# Redesigning a minibinder for a carboxymuconolactone decarboxylase-like protein

The target was a bacterial carboxymuconolactone decarboxylase-like domain-containing protein.

Target sequence: MKALYKESDIPEKYAELIALAVSAALKCQYCIPAHKQFALDAGATEEEIKIAVNIAAHVASGSTLFYGNEFDLELFKEGLEK

Starting minibinder: NSSYDPNSSPFLQRESLRLTRAIANAIRLLRERGGSPARVRKQKDGLRNFVAIMAPGDPKAERILREL

Computed backbone of the complex, before any changes:
């Protein structure tokens, strides 16, 4: 069990950076300072913290542009495969 | 506000470029499958808008737009 759990586990630093990015996208005011601190405690740098937040912004901006410009989802999926 | 900065890391620049290529490929497929010139033009305008926001100043993204 411990070996299987370890193989499927996301290392703590990255798990906290993921949680931070999700917290930012959700605009969870309480989650952001907690996950920022937990990421720092797990060895994240200030630069990595900033990048995690910018990843959230990238996804939100991309989503808005895809919907707003009415790109075709099925053609886009095919375009990803090329 | 989200001080989104697409140039804040090489990772984000690469992700934006991959998306740009995928959208350009989708537009080529639309054209190949008989999409109207008006629809193709609308999609190209949409990609131009995407690049302006998500990949500003990226010469590879600009080349993709030119060759489309």
């Amino acid at each position: 069990m411990k070996a299987l759990y370890k193989e499927s586990d996301i290392p703590e630093k990255y798990a906290e950076l993921i949680a931070l990015a999700v917290s930012a996208a959700l605009k969870c005011q309480y989650c952001i300072p907690a996950h920022k601190q937990f990421a720092l405690d797990a060895g994240a740098t200030e630069e990595e913290i900033k990048i995690a937040v910018n990843i959230a912004a990238h996804v939100a901006s991309g989503s808005t542009l895809f919907y707003g410009n009415e790109f075709d989802l099925e053609l886009f999926k095919e375009g990803l495969e090329k | 506000n989200s001080s989104y900065d697409p140039n804040s890391s090489p990772f984000l620049q690469r992700e934006s470029l991959r998306l740009t290529r995928a959208i350009a490929n989708a537009i080529r497929l639309l054209r190949e499958r008989g999409g109207s010139p008006a629809r193709v033009r609308k999609q190209k305008d949409g990609l131009r808008n995407f690049v302006a926001i998500m990949a500003p100043g990226d010469p590879k993204a600009e080349r993709i737009l030119r060759e489309l």

Every structure and outcome here came from computer prediction, and none was measured in the lab.

## Round 1: A26D

In the binder's first helix, A26 rested against the target's L75. With aspartate in its place, the design was predicted to bind far worse, and the starting design remained the parent sequence.

The variant could not be placed reliably on the target, so its contacts were unknown. A negative charge beside a leucine probably gave up water without gaining a partner.

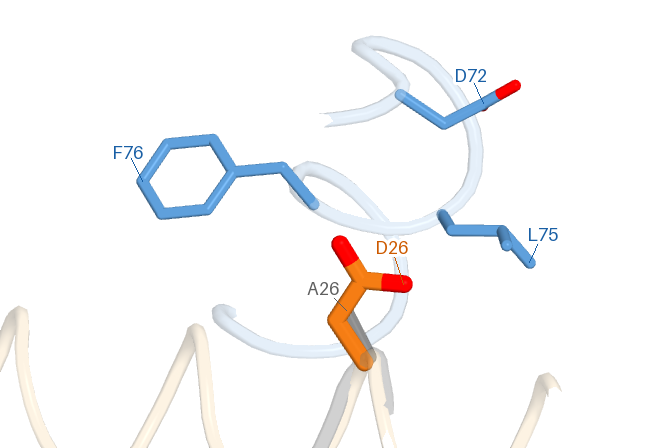
A26D near the target's D72, L75 and F76, with the old side chain in gray, the new one in orange and target residues in blue. The close-ups each come from a single predicted structure, whose polar contacts are dashed; the discussion ignores those that don't recur across predictions.

## Round 2: Q43R

Q43, in the binder's second helix, hydrogen-bonded to the backbone of the target's E70 and leaned on F71. An arginine here ranked about level with the parent sequence and was not kept.

R43 preserved the hydrogen bond and lay against E70 instead of F71. Either side chain can donate to a backbone carbonyl, which may explain the tie.

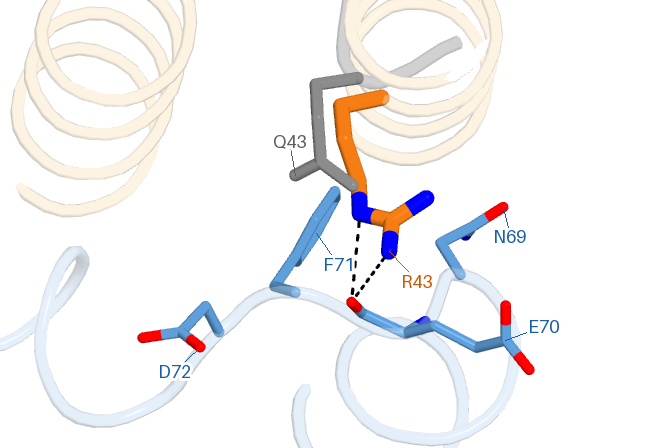
Q43R beside the target's N69, E70, F71 and D72.

## Round 3: Q43E

The same glutamine, next to the target's E70 and F71, became glutamate. Predicted binding hardly moved, so Q43 stayed.

E43 still touched F71, but its hydrogen bond went to the backbone of the target's D72. This target loop seemed to accommodate either charge by offering different backbone partners.

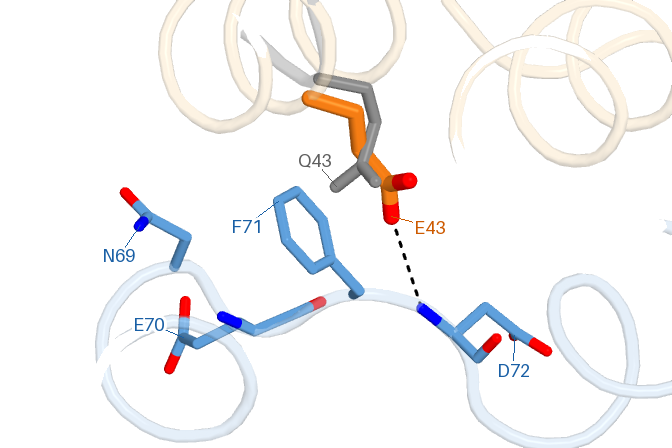
Q43E alongside the target loop from N69 to D72.

## Round 4: L12E

The binder's L12, in the first helix, sat against the target's N54, I55 and H58. Replacing it with glutamate gave a better predicted binder, which became the parent sequence.

E12 kept N54 and H58 but left I55, while the binder's Y4 lost contact with the target's A57 and H58, including its hydrogen bond. A polar side chain may have suited the asparagine and histidine nearby, but the contacts alone did not explain the gain.

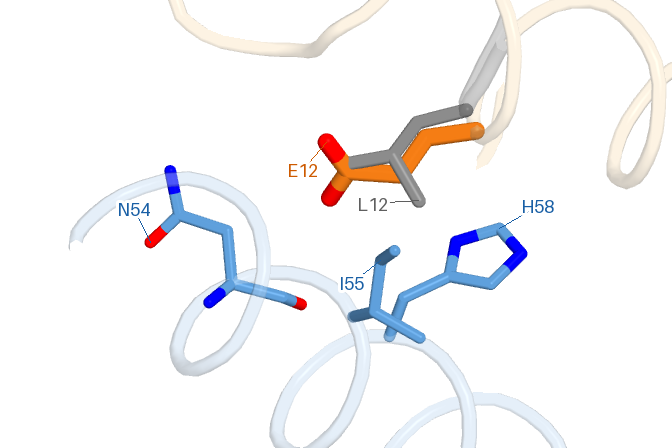
L12E facing the target's N54, I55 and H58.

## Round 5: A22H and L29F

Two changes came together in the binder's first helix, where A22 touched the target's F76 and L80, and L29 touched its L75 and E78. The pair came out far behind in the prediction and was dropped.

No dependable model of the complex emerged. Either new ring could have crowded the target's helix, and their effects could not be separated.

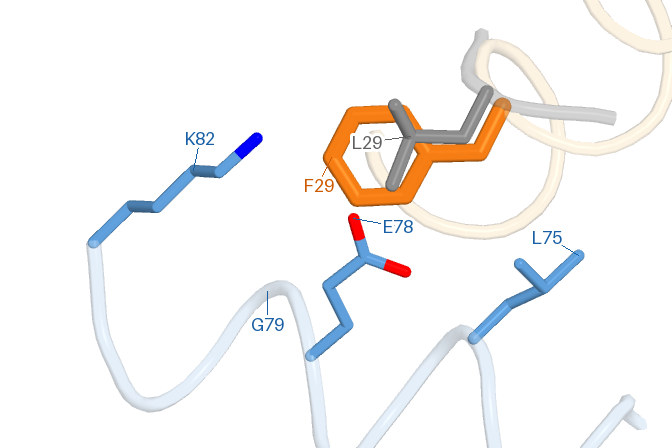
L29F near the target's L75, E78, G79 and K82.

## Round 6: A22I

This time only the binder's A22 changed, putting isoleucine against the target's F76 and L80. The design ranked far worse, and alanine was retained.

I22 touched both residues and also reached the target's G79. Since isoleucine is hydrophobic like these neighbors, bulk was the likelier problem: alanine may have let the helices approach more closely.

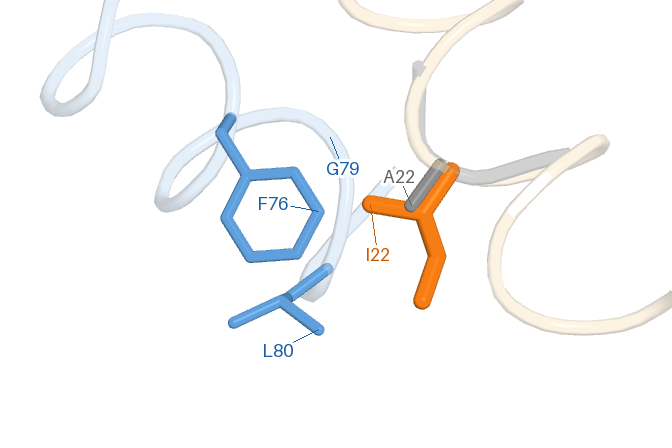
A22I against the target's F76, G79 and L80.

## Round 7: A26M and M54K

Each binder helix received a change. A26 had touched the target's L75, while M54 lay across its H58, S61, G62 and L65. Predicted binding was stronger, and both changes joined L12E in the parent sequence.

M26 reached the target's F71, D72, L75 and F76. K54 hydrogen-bonded to S61 and to both the side chain and backbone of H58, while still resting on H58 and L65. The binder's R33 also settled against L75. Methionine plausibly filled a largely hydrophobic space that had not suited aspartate, and lysine offered a polar tip on a greasy stem. Either or both could have produced the gain.

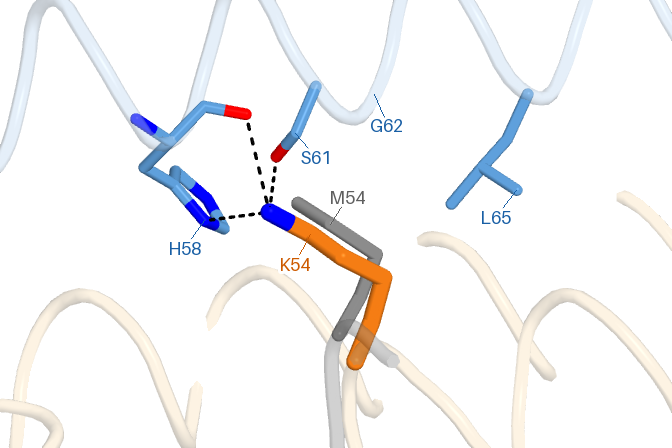
M54K among the target's H58, S61, G62 and L65.

## Round 8: I23Q

In the binder's first helix, I23 nestled among the target's F66, F71 and F76. Glutamine made the design a far poorer predicted binder and was discarded.

Q23 touched the same rings, suggesting that the cost lay in burying a polar amide among them. The target's N69 also traded a hydrogen bond with the binder's N49 for one with the backbone of the binder's G46.

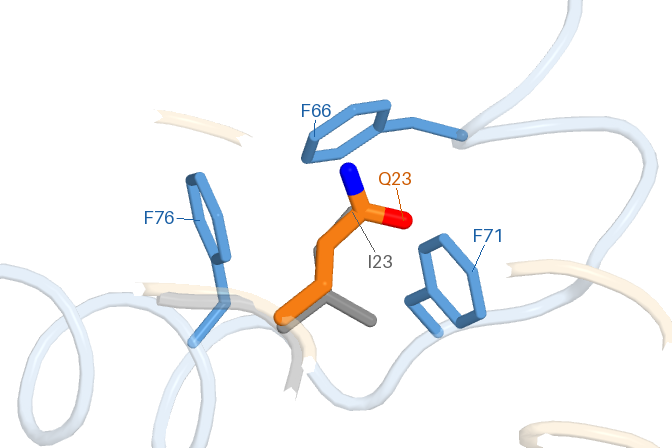
I23Q among the target's F66, F71 and F76.

## Round 9: A22E and R33F

Both changes fell in the binder's first helix. A22 adjoined the target's F76 and L80, while R33 touched L75 and formed a salt bridge with E78. The combination was predicted to bind far worse and was set aside.

The new residues kept those neighbors, but the salt bridge vanished. The binder's L19 also lost the target's F76, and the binder's N25 lost its packing and hydrogen bond with G79. This fitted the idea that a larger residue 22 pried the helices apart, though R33F may have contributed.

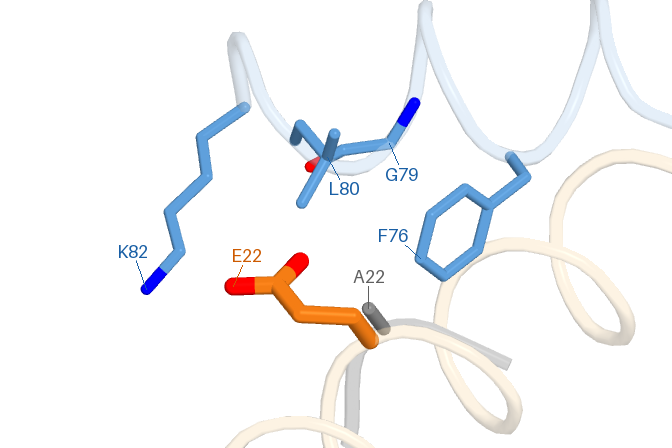
A22E near the target's F76, G79, L80 and K82.

## Round 10: E15D

E15, in the binder's first helix, only grazed the target's H58. Shortened to aspartate, it brought the design out ahead in the prediction, and the change entered the parent sequence.

D15 both rested against H58 and hydrogen-bonded to it. With the charge unchanged, the likely benefit was geometric, as a shorter, less flexible side chain could hold its carboxylate within the histidine's reach.

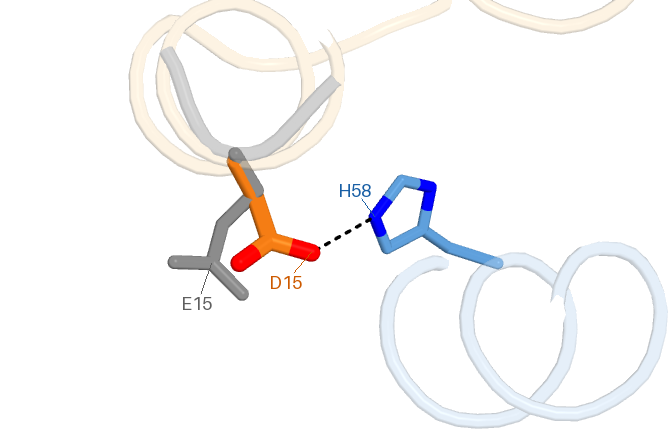
E15D beside the target's H58.

## Round 11: I23Q and F50I

Glutamine again replaced the binder's I23 among the target's phenylalanines. Meanwhile F50, which met the target's L65 and F66 from the binder's second helix, became isoleucine. This design ranked worse and was not carried forward.

Q23 still touched F66, F71 and F76, I50 added F71 to its neighbors, and the binder's L19 gained F66. However, the binder's D15 and M26 stopped packing against H58 and D72, respectively, and its Q43 lost the hydrogen bond to E70. The buried amide was again a plausible culprit.

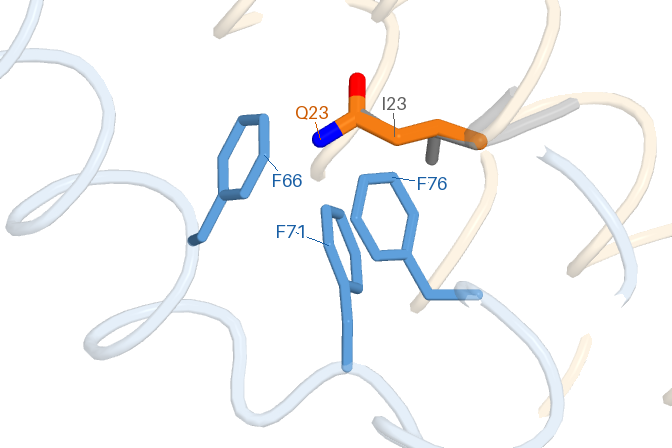
I23Q, one of the paired changes, with the target's F66, F71 and F76.

## Round 12: I23Q

The binder's I23, still contacting the target's F66, F71 and F76, was now changed alone in the same parent sequence. Predicted binding was far weaker, so isoleucine stayed.

Q23 lost F71, and the target's N69 switched partners as in round 8. Comparison with round 11 suggested that F50I had softened the damage, perhaps by covering F71, although F50I was never tried alone.

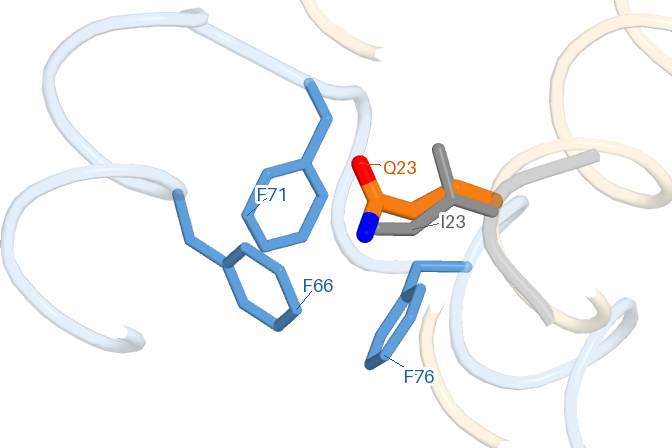
I23Q on its own, with the target's F66, F71 and F76.

## Round 13: D15Q and R39Q

Two charged binder residues became glutamine: D15, which touched and hydrogen-bonded to the target's H58, and R39 in the second helix, which formed a salt bridge with the target's D72. The result was a poorer predicted binder, and neither change was kept.

Q15 retained the hydrogen bond but not the packing, Q39 found no lasting partner, and the binder's N49 lost its bond to the target's N69. Any of these losses might have mattered.

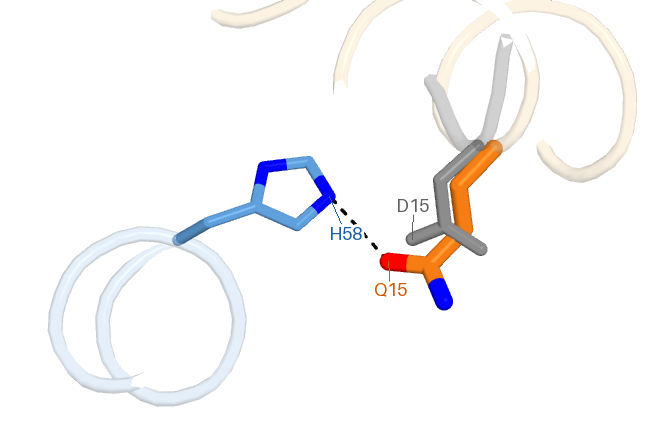
D15Q next to the target's H58.

## Round 14: L47I

L47, in the binder's second helix, just brushed the target's F71. Isoleucine left predicted binding essentially unchanged, and the parent sequence stood.

I47 made equally faint contact, so the altered branching probably mattered little to the interface.

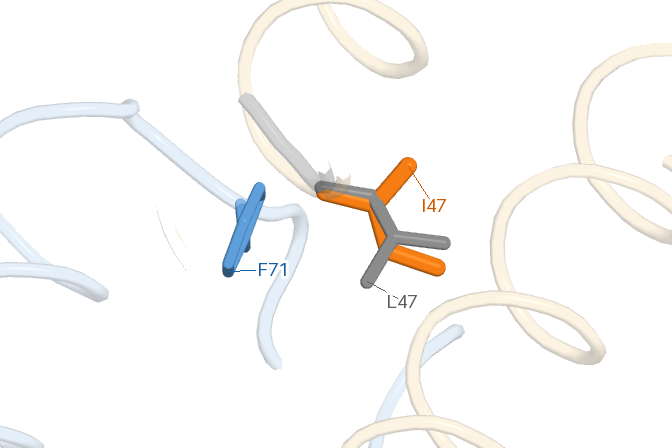
L47I near the target's F71.

## Round 15: I53K

Further along that binder helix, I53 leaned on the target's L65. The lysine variant ranked about the same and was not adopted.

K53 still touched L65, presumably through its hydrocarbon stem. The binder's D15 stopped packing against the target's H58, without an evident net cost.

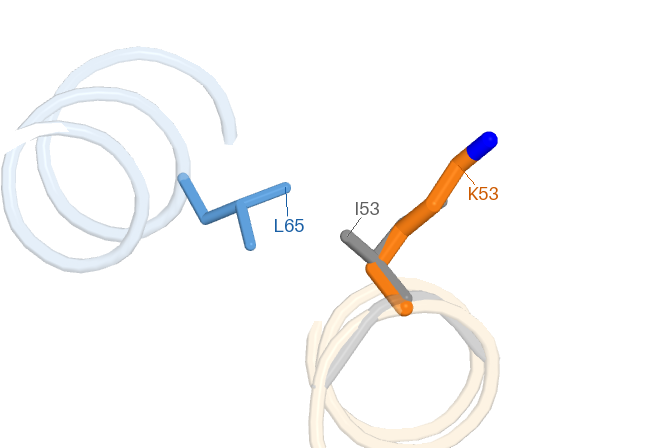
I53K beside the target's L65.

## Round 16: R39Y

Tyrosine replaced the binder's R39, the salt-bridge partner of the target's D72. The design came out roughly even in the prediction, and arginine remained.

Y39 merely skimmed the target's E70, so the salt bridge appeared dispensable. That pointed toward D15Q as the larger problem in round 13, without proving it.

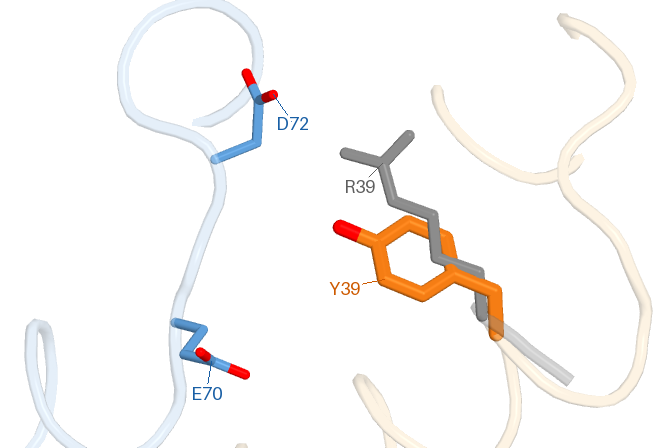
R39Y near the target's E70 and D72.

## The resulting design

The best design came from round 10 and carried L12E, E15D, A26M and M54K. It ranked far better than the start, with a confidently predicted interface.

Final sequence: NSSYDPNSSPFEQRDSLRLTRAIANMIRLLRERGGSPARVRKQKDGLRNFVAIKAPGDPKAERILREL

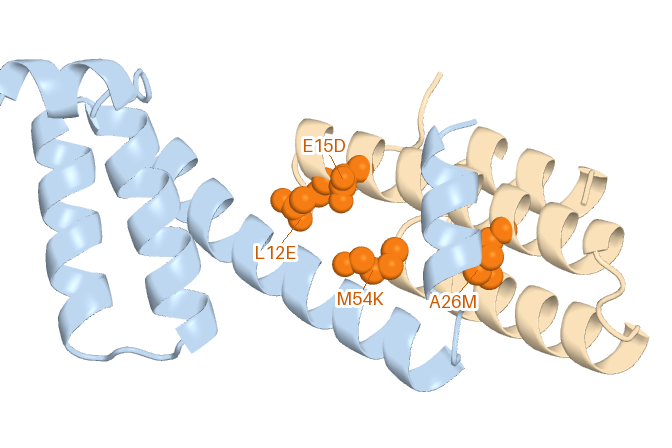
The final complex, with the target in pale blue, the binder in pale orange and the side chains that differ from the start as orange spheres.

## What this target wants from a binder

The predictions favored a hydrophobic center, with binder residues L19, A22, I23, M26, L30 and F50 covering the target's L65, F66, F71, L75, F76 and L80. Position 23 needed to stay nonpolar, and position 22 did best small, since every design that enlarged it fell far behind. Aspartate at 26, glutamine at 23 and bulk at 22 were the clearest things to avoid.

Around the target's H58, the predictions favored polar binder residues: glutamate at 12, a short hydrogen-bonding aspartate at 15 and lysine at 54, although that lysine and M26 were only tested together. The binder's R33 salt bridge to the target's E78 was retained, but its value was never isolated. Binder positions 39, 43, 47 and 53 were more forgiving, accepting each single change tried with little difference in predicted binding.